# A nanobody against an EVE domain protein

The target is an EVE domain-containing protein from an unclassified member of Candidatus Bathyarchaeota. The site spans several strands, an adjoining loop and a helix.

Target sequence: MKEGEFSPMGYILRISRDEWVKQVFDLKKYYVGVRRRWEPGLTIFFARKAEKGDSFLGFGLIENVQGLEELSEEERSECEKWGWKHALNFKNVLKFEPPLPIKETLIKEVGLRGSRLHGYRLTSEQVRSILSKAEKMCNFV

Starting nanobody: QVQLVESGGGLVQAGGSLRLSCAASGSISNANLVGWYRQAPGKQRELVAAIYLGEVIIYADSVKGRFTLSRDNAKNTVYLQMNSLKPEDTAVYYCNVYLGRDYWGQGTQVTVSS

Computed backbone of the complex, before any changes:
Amino acid sequence: MKEGEFSPMGYILRISRDEWVKQVFDLKKYYVGVRRRWEPGLTIFFARKAEKGDSFLGFGLIENVQGLEELSEEERSECEKWGWKHALNFKNVLKFEPPLPIKETLIKEVGLRGSRLHGYRLTSEQVRSILSKAEKMCNFV
Amino acid sequence: QVQLVESGGGLVQAGGSLRLSCAASGSISNANLVGWYRQAPGKQRELVAAIYLGEVIIYADSVKGRFTLSRDNAKNTVYLQMNSLKPEDTAVYYCNVYLGRDYWGQGTQVTVSS
């Protein structure tokens, strides 16, 4: 992967529980079960159904990735319960206030919704476009 | 390999201004992220302002309208103009560049007194 090595890529990851929303935005951590090439520098958009439909809650930039053997016993136990394989630790996470409806972004053209967006790979253009739309429509908190 | 050197920090009274500079040892024009974080004692490091993906300028809500991020690609330098400073802006400010990996400066102290 020589050309475009610095081109940002990202993923959409869904959050289904309130406690995990707080874990992301307060503790800068997301436990993931889907297999991808998780690495520092990736942009993650966090998606959840919100009042105005399926929405991006915010984003984070991966700082480091931990495998199960690098986690505390308590974390490993929780990961085993939910089938998670890695912890993503973020350098920054910022909320979109209000959440950014996915239908307002170019992602609507993908034709996927709900759980099918979980782990969806984003090109650098898609990441850039989503952030530009968020800057116009949201405050970053 | 990029080295980042911050300057421009110091002691200032509330309502005052400071301009931080971050000089990079090499080109940062293609960096995915160029910006500033800050960390107050006992707090987590937080994003202050960044140019994301070369185009999108992001400000934390707490500084929006008071701080202005800019850069001079010819000089490999990024600036943070901080106006209307408040005591809660007191922190160590770190330059950060993501270009294939994270690069951090040593930090520069900003202290805002009442």

All structures here are computed, and every outcome is a prediction drawn from them, not a measurement. Numbering is sequential along each chain.

Initially, the binder's CDR2 sets Y52, L53, V56 and I58 against a largely hydrophobic surface including target F59, L61, V127 and L131. Binder Y37, N96, D102 and W104 surround target K91. Every substitution is made in the nanobody and judged against the working design, the best so far.

## 1. Y52K and L53F

For the Y52K/L53F variant, predicted affinity declines sharply. In CDR2, Y52 hydrogen-bonds to target T43 and rests against L61 and L131, while binder L53 meets target V127 and R128. The variant cannot be placed reliably. Putting a charge among leucines may be costly, but the substitutions are not separated.

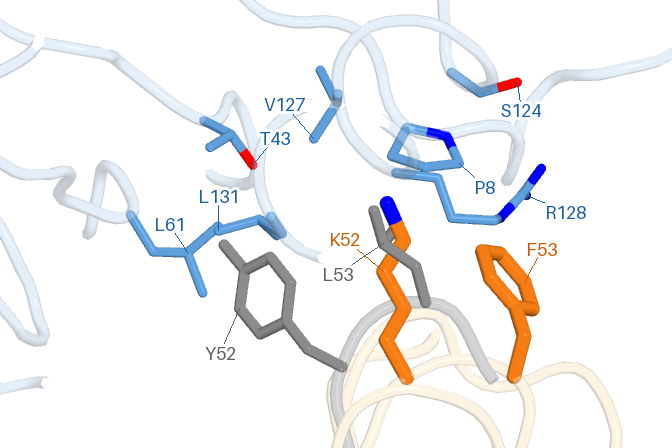
Y52K and L53F overlaid on the earlier pose near target T43, L61, V127 and L131, with old side chains gray, new ones orange and target residues blue. Dashes in these pictures mark polar contacts in a single prediction; a bond that most other predictions lack is treated as absent in the text.

## 2. Y98F

For binding to the target, Y98F is predicted to be beneficial, and it is kept. This CDR3 residue gives up a hydrogen bond to the target's P40 backbone, and its ring now nestles among P40, G41, L61, E63 and K91. Losing the hydroxyl apparently lets it seat more fully. Binder N32 and L33 also gain contacts, while R45 and W104 lose theirs.

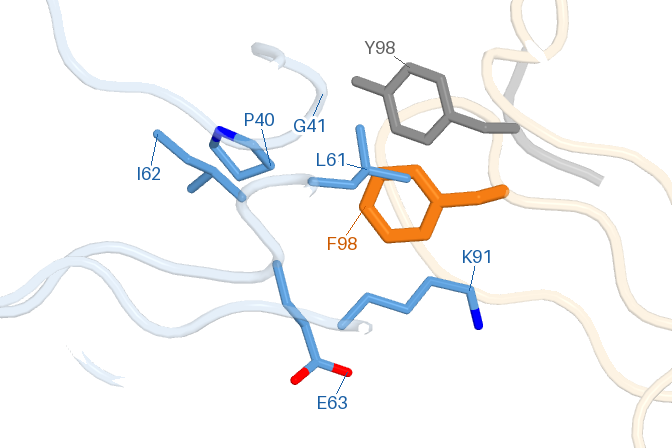
Y98F beside target P40, G41, L61, E63 and K91.

## 3. G100E and D102Y

The G100E/D102Y variant's computed affinity drops steeply. In CDR3, E100 finds no lasting partner, and Y102 lies against target E63 and K91 without the aspartate's salt bridge. Binder N96 also loses its hydrogen bond to target K91, so the lysine may be left poorly satisfied.

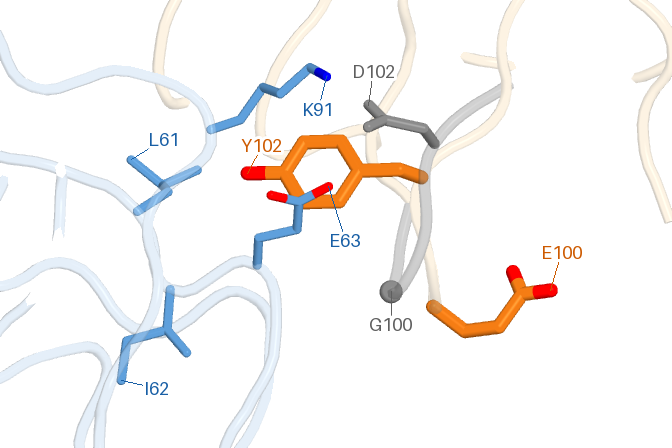
G100E and D102Y with target L61, E63 and K91.

## 4. Y59S and D102E

The modelled verdict on Y59S with D102E is destabilizing for binding. Binder E102 keeps both the salt bridge to target K91 and the awkward proximity to negatively charged E63. In CDR2, S59 loses only a glancing touch on target F140. These small differences do not explain the decline.

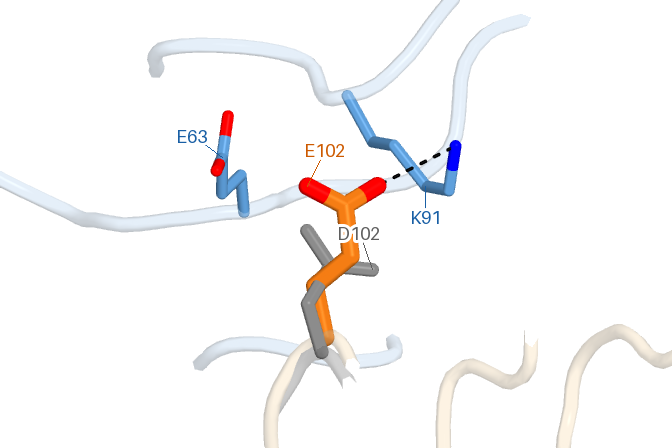
D102E beside target E63 and K91.

## 5. L33E and D102N

L33E with D102N gives a predicted affinity gain, and both enter the working design. In CDR1, E33 trades leucine's contacts with target L61 and K91 for a salt bridge to K91. Binder N102 gives up its own salt bridge but hydrogen-bonds to target E63. Together they plausibly keep the lysine paired while relieving repulsion, though neither can be credited alone.

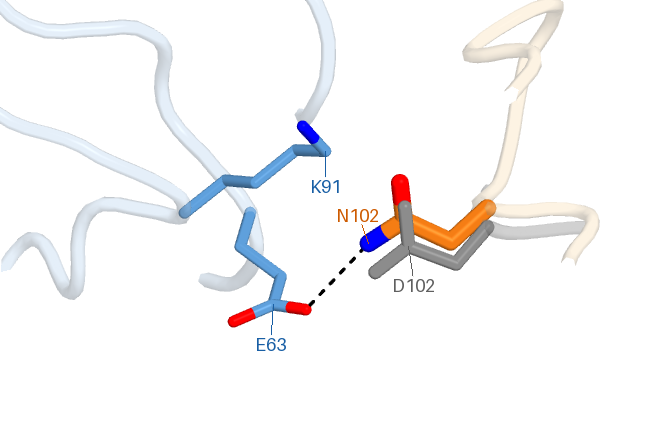
D102N beside target E63 and K91.

## 6. Y52N

The expected consequence of Y52N is greatly weakened binding. In the working design the tyrosine lies against target F59 and L131; with asparagine, no dependable arrangement emerges. This single change suggests that a small polar side chain cannot replace the ring on that hydrophobic surface.

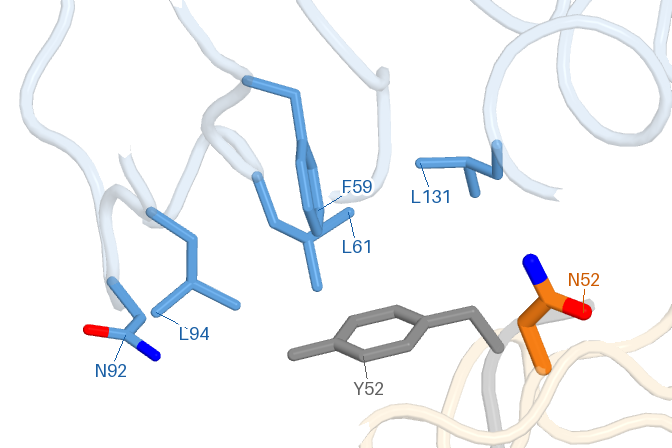
Y52N overlaid on the earlier pose near target F59, L61 and L131.

## 7. F98R

For the F98R variant, predicted affinity falls heavily. Phenylalanine touches target P40, G41, L61, I62 and K91, whereas the arginine variant's placement is uncertain. A flexible cation probably fills this spot poorly and may be repelled by the lysine.

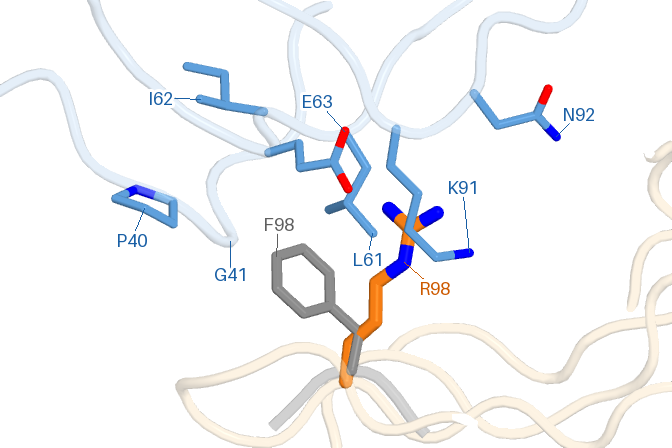
F98R overlaid on the earlier pose near target P40, L61 and K91.

## 8. Y52P and I57Q

For modelled binding, Y52P with I57Q is strongly detrimental, and no convincing complex results. In CDR2, I57 only grazes target E135, so the likelier cause is removing the ring from target F59 and L131. Proline may also distort the binder's backbone.

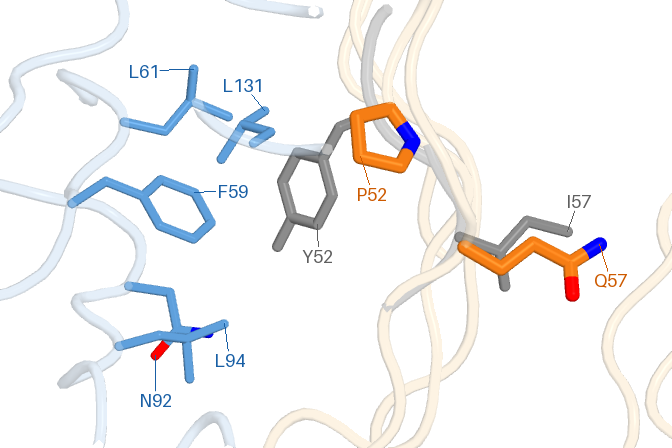
Y52P and I57Q overlaid on the earlier pose near target F59, L61 and L131.

## 9. N32T and Y59I

The N32T/Y59I variant's predicted affinity increases, and both substitutions carry forward. In CDR1, T32 exchanges a hydrogen bond to the target's G41 backbone for contact with L61, which may suit threonine's methyl group. Binder I59, like the tyrosine, just brushes target F140. Hydrogen bonds also appear from binder Y52 to target T43 and binder D61 to target N139, so the gain has no single clear source.

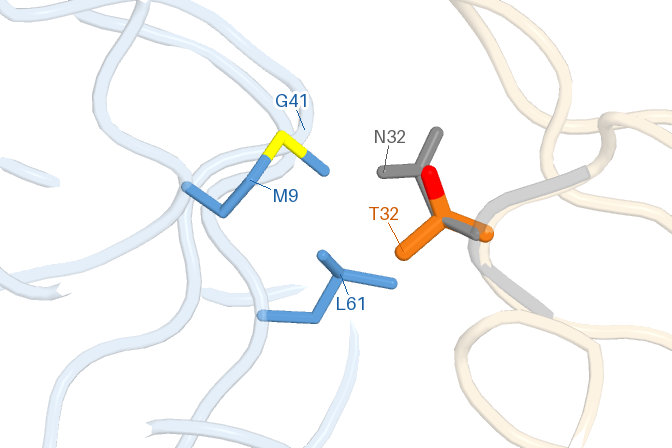
N32T near target M9, G41 and L61.

## 10. L53G and N102S

L53G with N102S gives a large predicted affinity loss. Glycine gives up leucine's fit against target V127 and R128, and serine loses the hydrogen bond to target E63. Binder D61 also loses its hydrogen bonds to target N139 and F140. Either shortened side chain could be responsible.

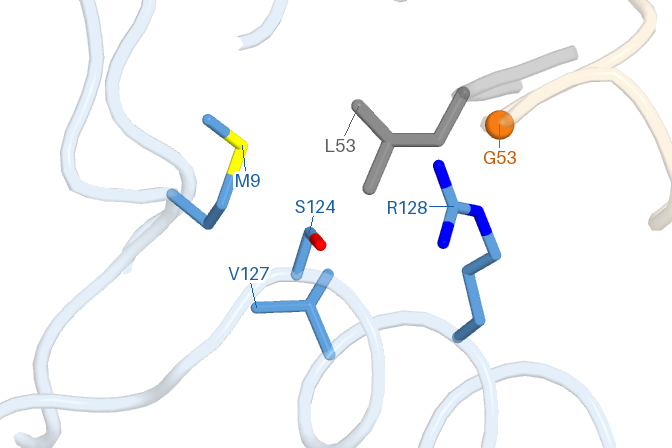
L53G near target S124, V127 and R128.

## 11. L53F and F98N

The computed consequence of L53F with F98N is much weaker binding. Binder F53 still meets target V127 and R128 and adds S124, but binder N98 replaces the ring's broad contact with a hydrogen bond to the target's G41 backbone. That loss looks the likelier cause, and new polar contacts from framework R45 evidently do not compensate.

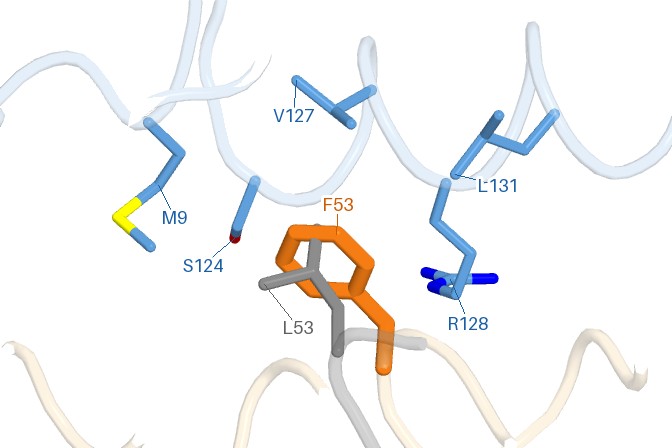
L53F near target S124, V127 and R128.

## 12. T32A and F98I

For the T32A/F98I variant, predicted affinity declines sharply. The nanobody docks differently: both residues leave target L61 for L94, and the isoleucine also reaches target F140. A branched aliphatic group may be unable to hold the ring's place, although T32A could contribute.

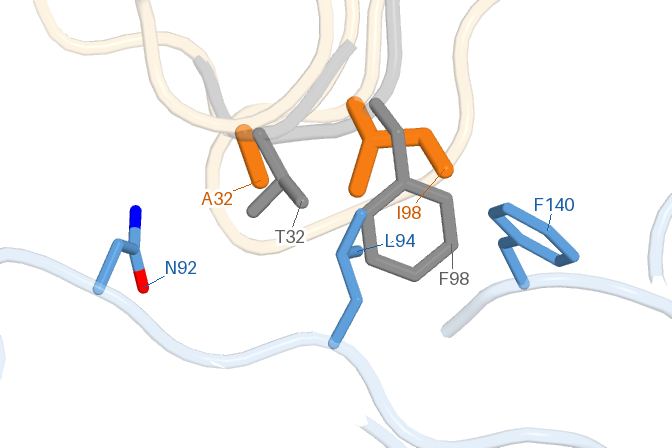
T32A and F98I near target N92, L94 and F140, with the old binder overlaid on the new pose.

## 13. L53I

For binding to the target, L53I is predicted to be detrimental. Isoleucine still contacts target V127 and R128 and adds a backbone hydrogen bond to the latter, while binder D61 loses its bond to target N139. The contacts offer no clear explanation; branching nearer the backbone may simply fit less well.

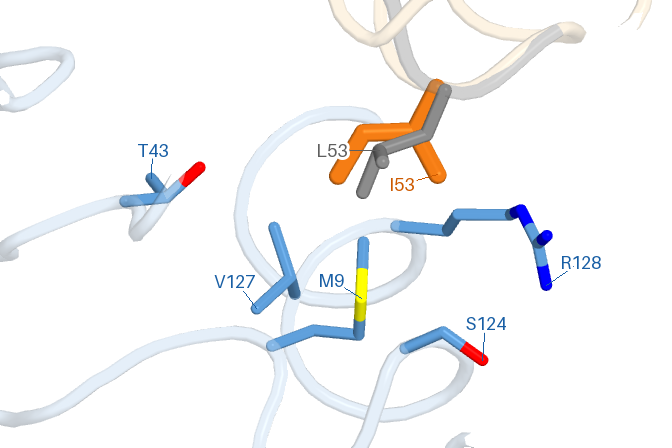
L53I near target S124, V127 and R128.

## 14. E55F

The E55F variant's modelled affinity increases, and it becomes the working design. This CDR2 position surrenders a salt bridge to target R128, and the ring lies against R128 and S132 instead. Covering the arginine may be worth more than an ion pair competing with water. Elsewhere some packing shifts, and binder E33 and Y37 gain hydrogen bonds to target N92.

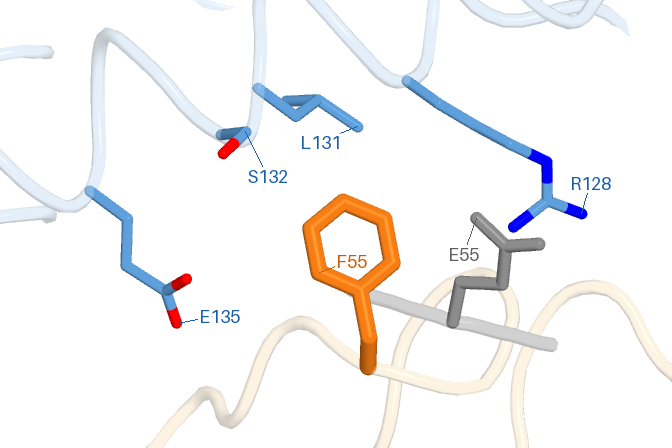
E55F near target R128, L131, S132 and E135.

## 15. G100A

The computed verdict on G100A is roughly neutral, so glycine stays. Either residue merely skims target P40, and the added methyl seems to have little to engage.

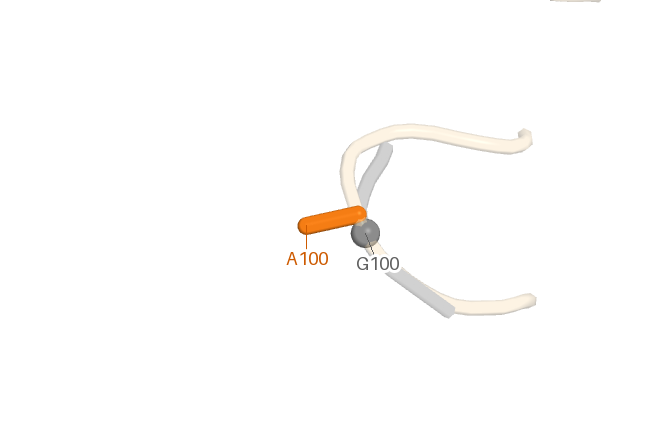
G100A, with no target residue close enough to draw.

## 16. G100R

G100R gives approximate parity in predicted affinity and is not adopted. Even this long, charged side chain hardly reaches target P40, suggesting that this CDR3 position lies at the interface's margin.

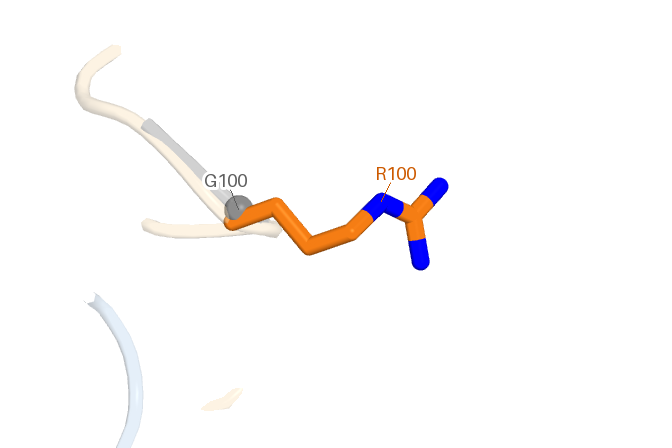
G100R, with no target residue near enough to show.

## 17. Y52G and N96M

The expected consequence of Y52G with N96M is severely weakened binding, and the variant has no trustworthy placement. Glycine removes the ring from target F59, L61 and L131, along with the hydrogen bond to T43. In CDR3, methionine removes the amide that bonds to target K91. Both may matter, though step 6 shows that replacing the tyrosine can suffice.

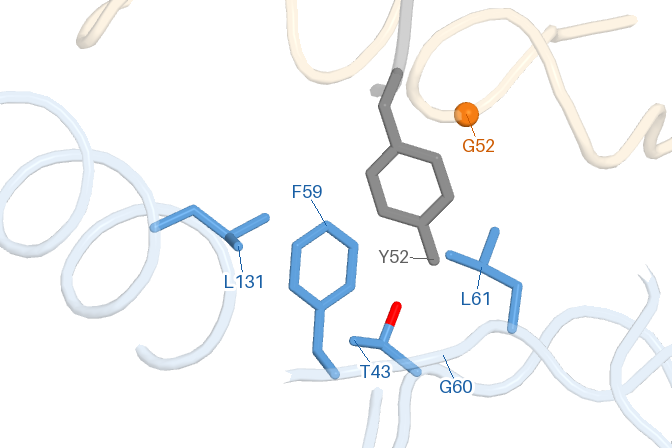
Y52G near target T43, F59, L61 and L131.

## The resulting design

The best design is that of step 14, carrying N32T, L33E, E55F, Y59I, Y98F and D102N. It is predicted to bind far better than the start, and its interface is modelled with confidence.

Final sequence: QVQLVESGGGLVQAGGSLRLSCAASGSISNATEVGWYRQAPGKQRELVAAIYLGFVIIIADSVKGRFTLSRDNAKNTVYLQMNSLKPEDTAVYYCNVFLGRNYWGQGTQVTVSS

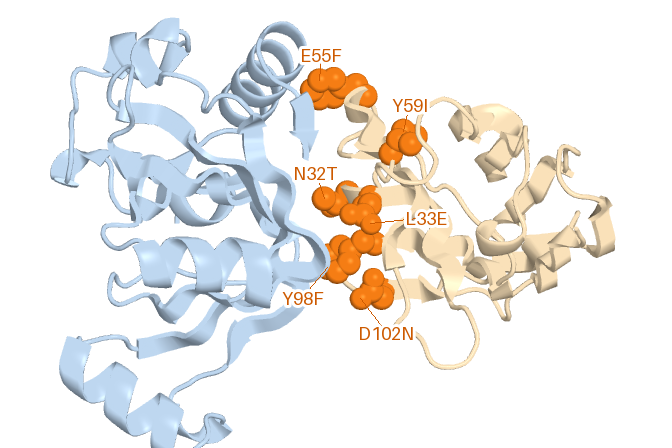
The final complex, with the target pale blue, the binder pale orange and side chains that differ from the start as orange spheres.

## What this target wants

The predictions favor aromatic anchors on either side of target L61. Binder Y52 covers target F59, L61 and L131 and hydrogen-bonds to T43. At binder position 98, phenylalanine fits beside target P40 and G41 better than tyrosine. Along the target helix, the preferred binder residues are leucine at 53 and phenylalanine at 55.

Around target K91 they favor a polar network: an acid at binder 33, hydrogen bonds from binder Y37 and N96, and a neutral amide at binder 102 facing target E63. The support for binder E33 and N102, as for T32 and I59, comes only from paired substitutions.

They argue against replacing binder Y52, removing the ring at 98, reshaping L53 or keeping an acid at 102. Binder position 100 tolerates alanine or arginine, but neither brings a predicted gain.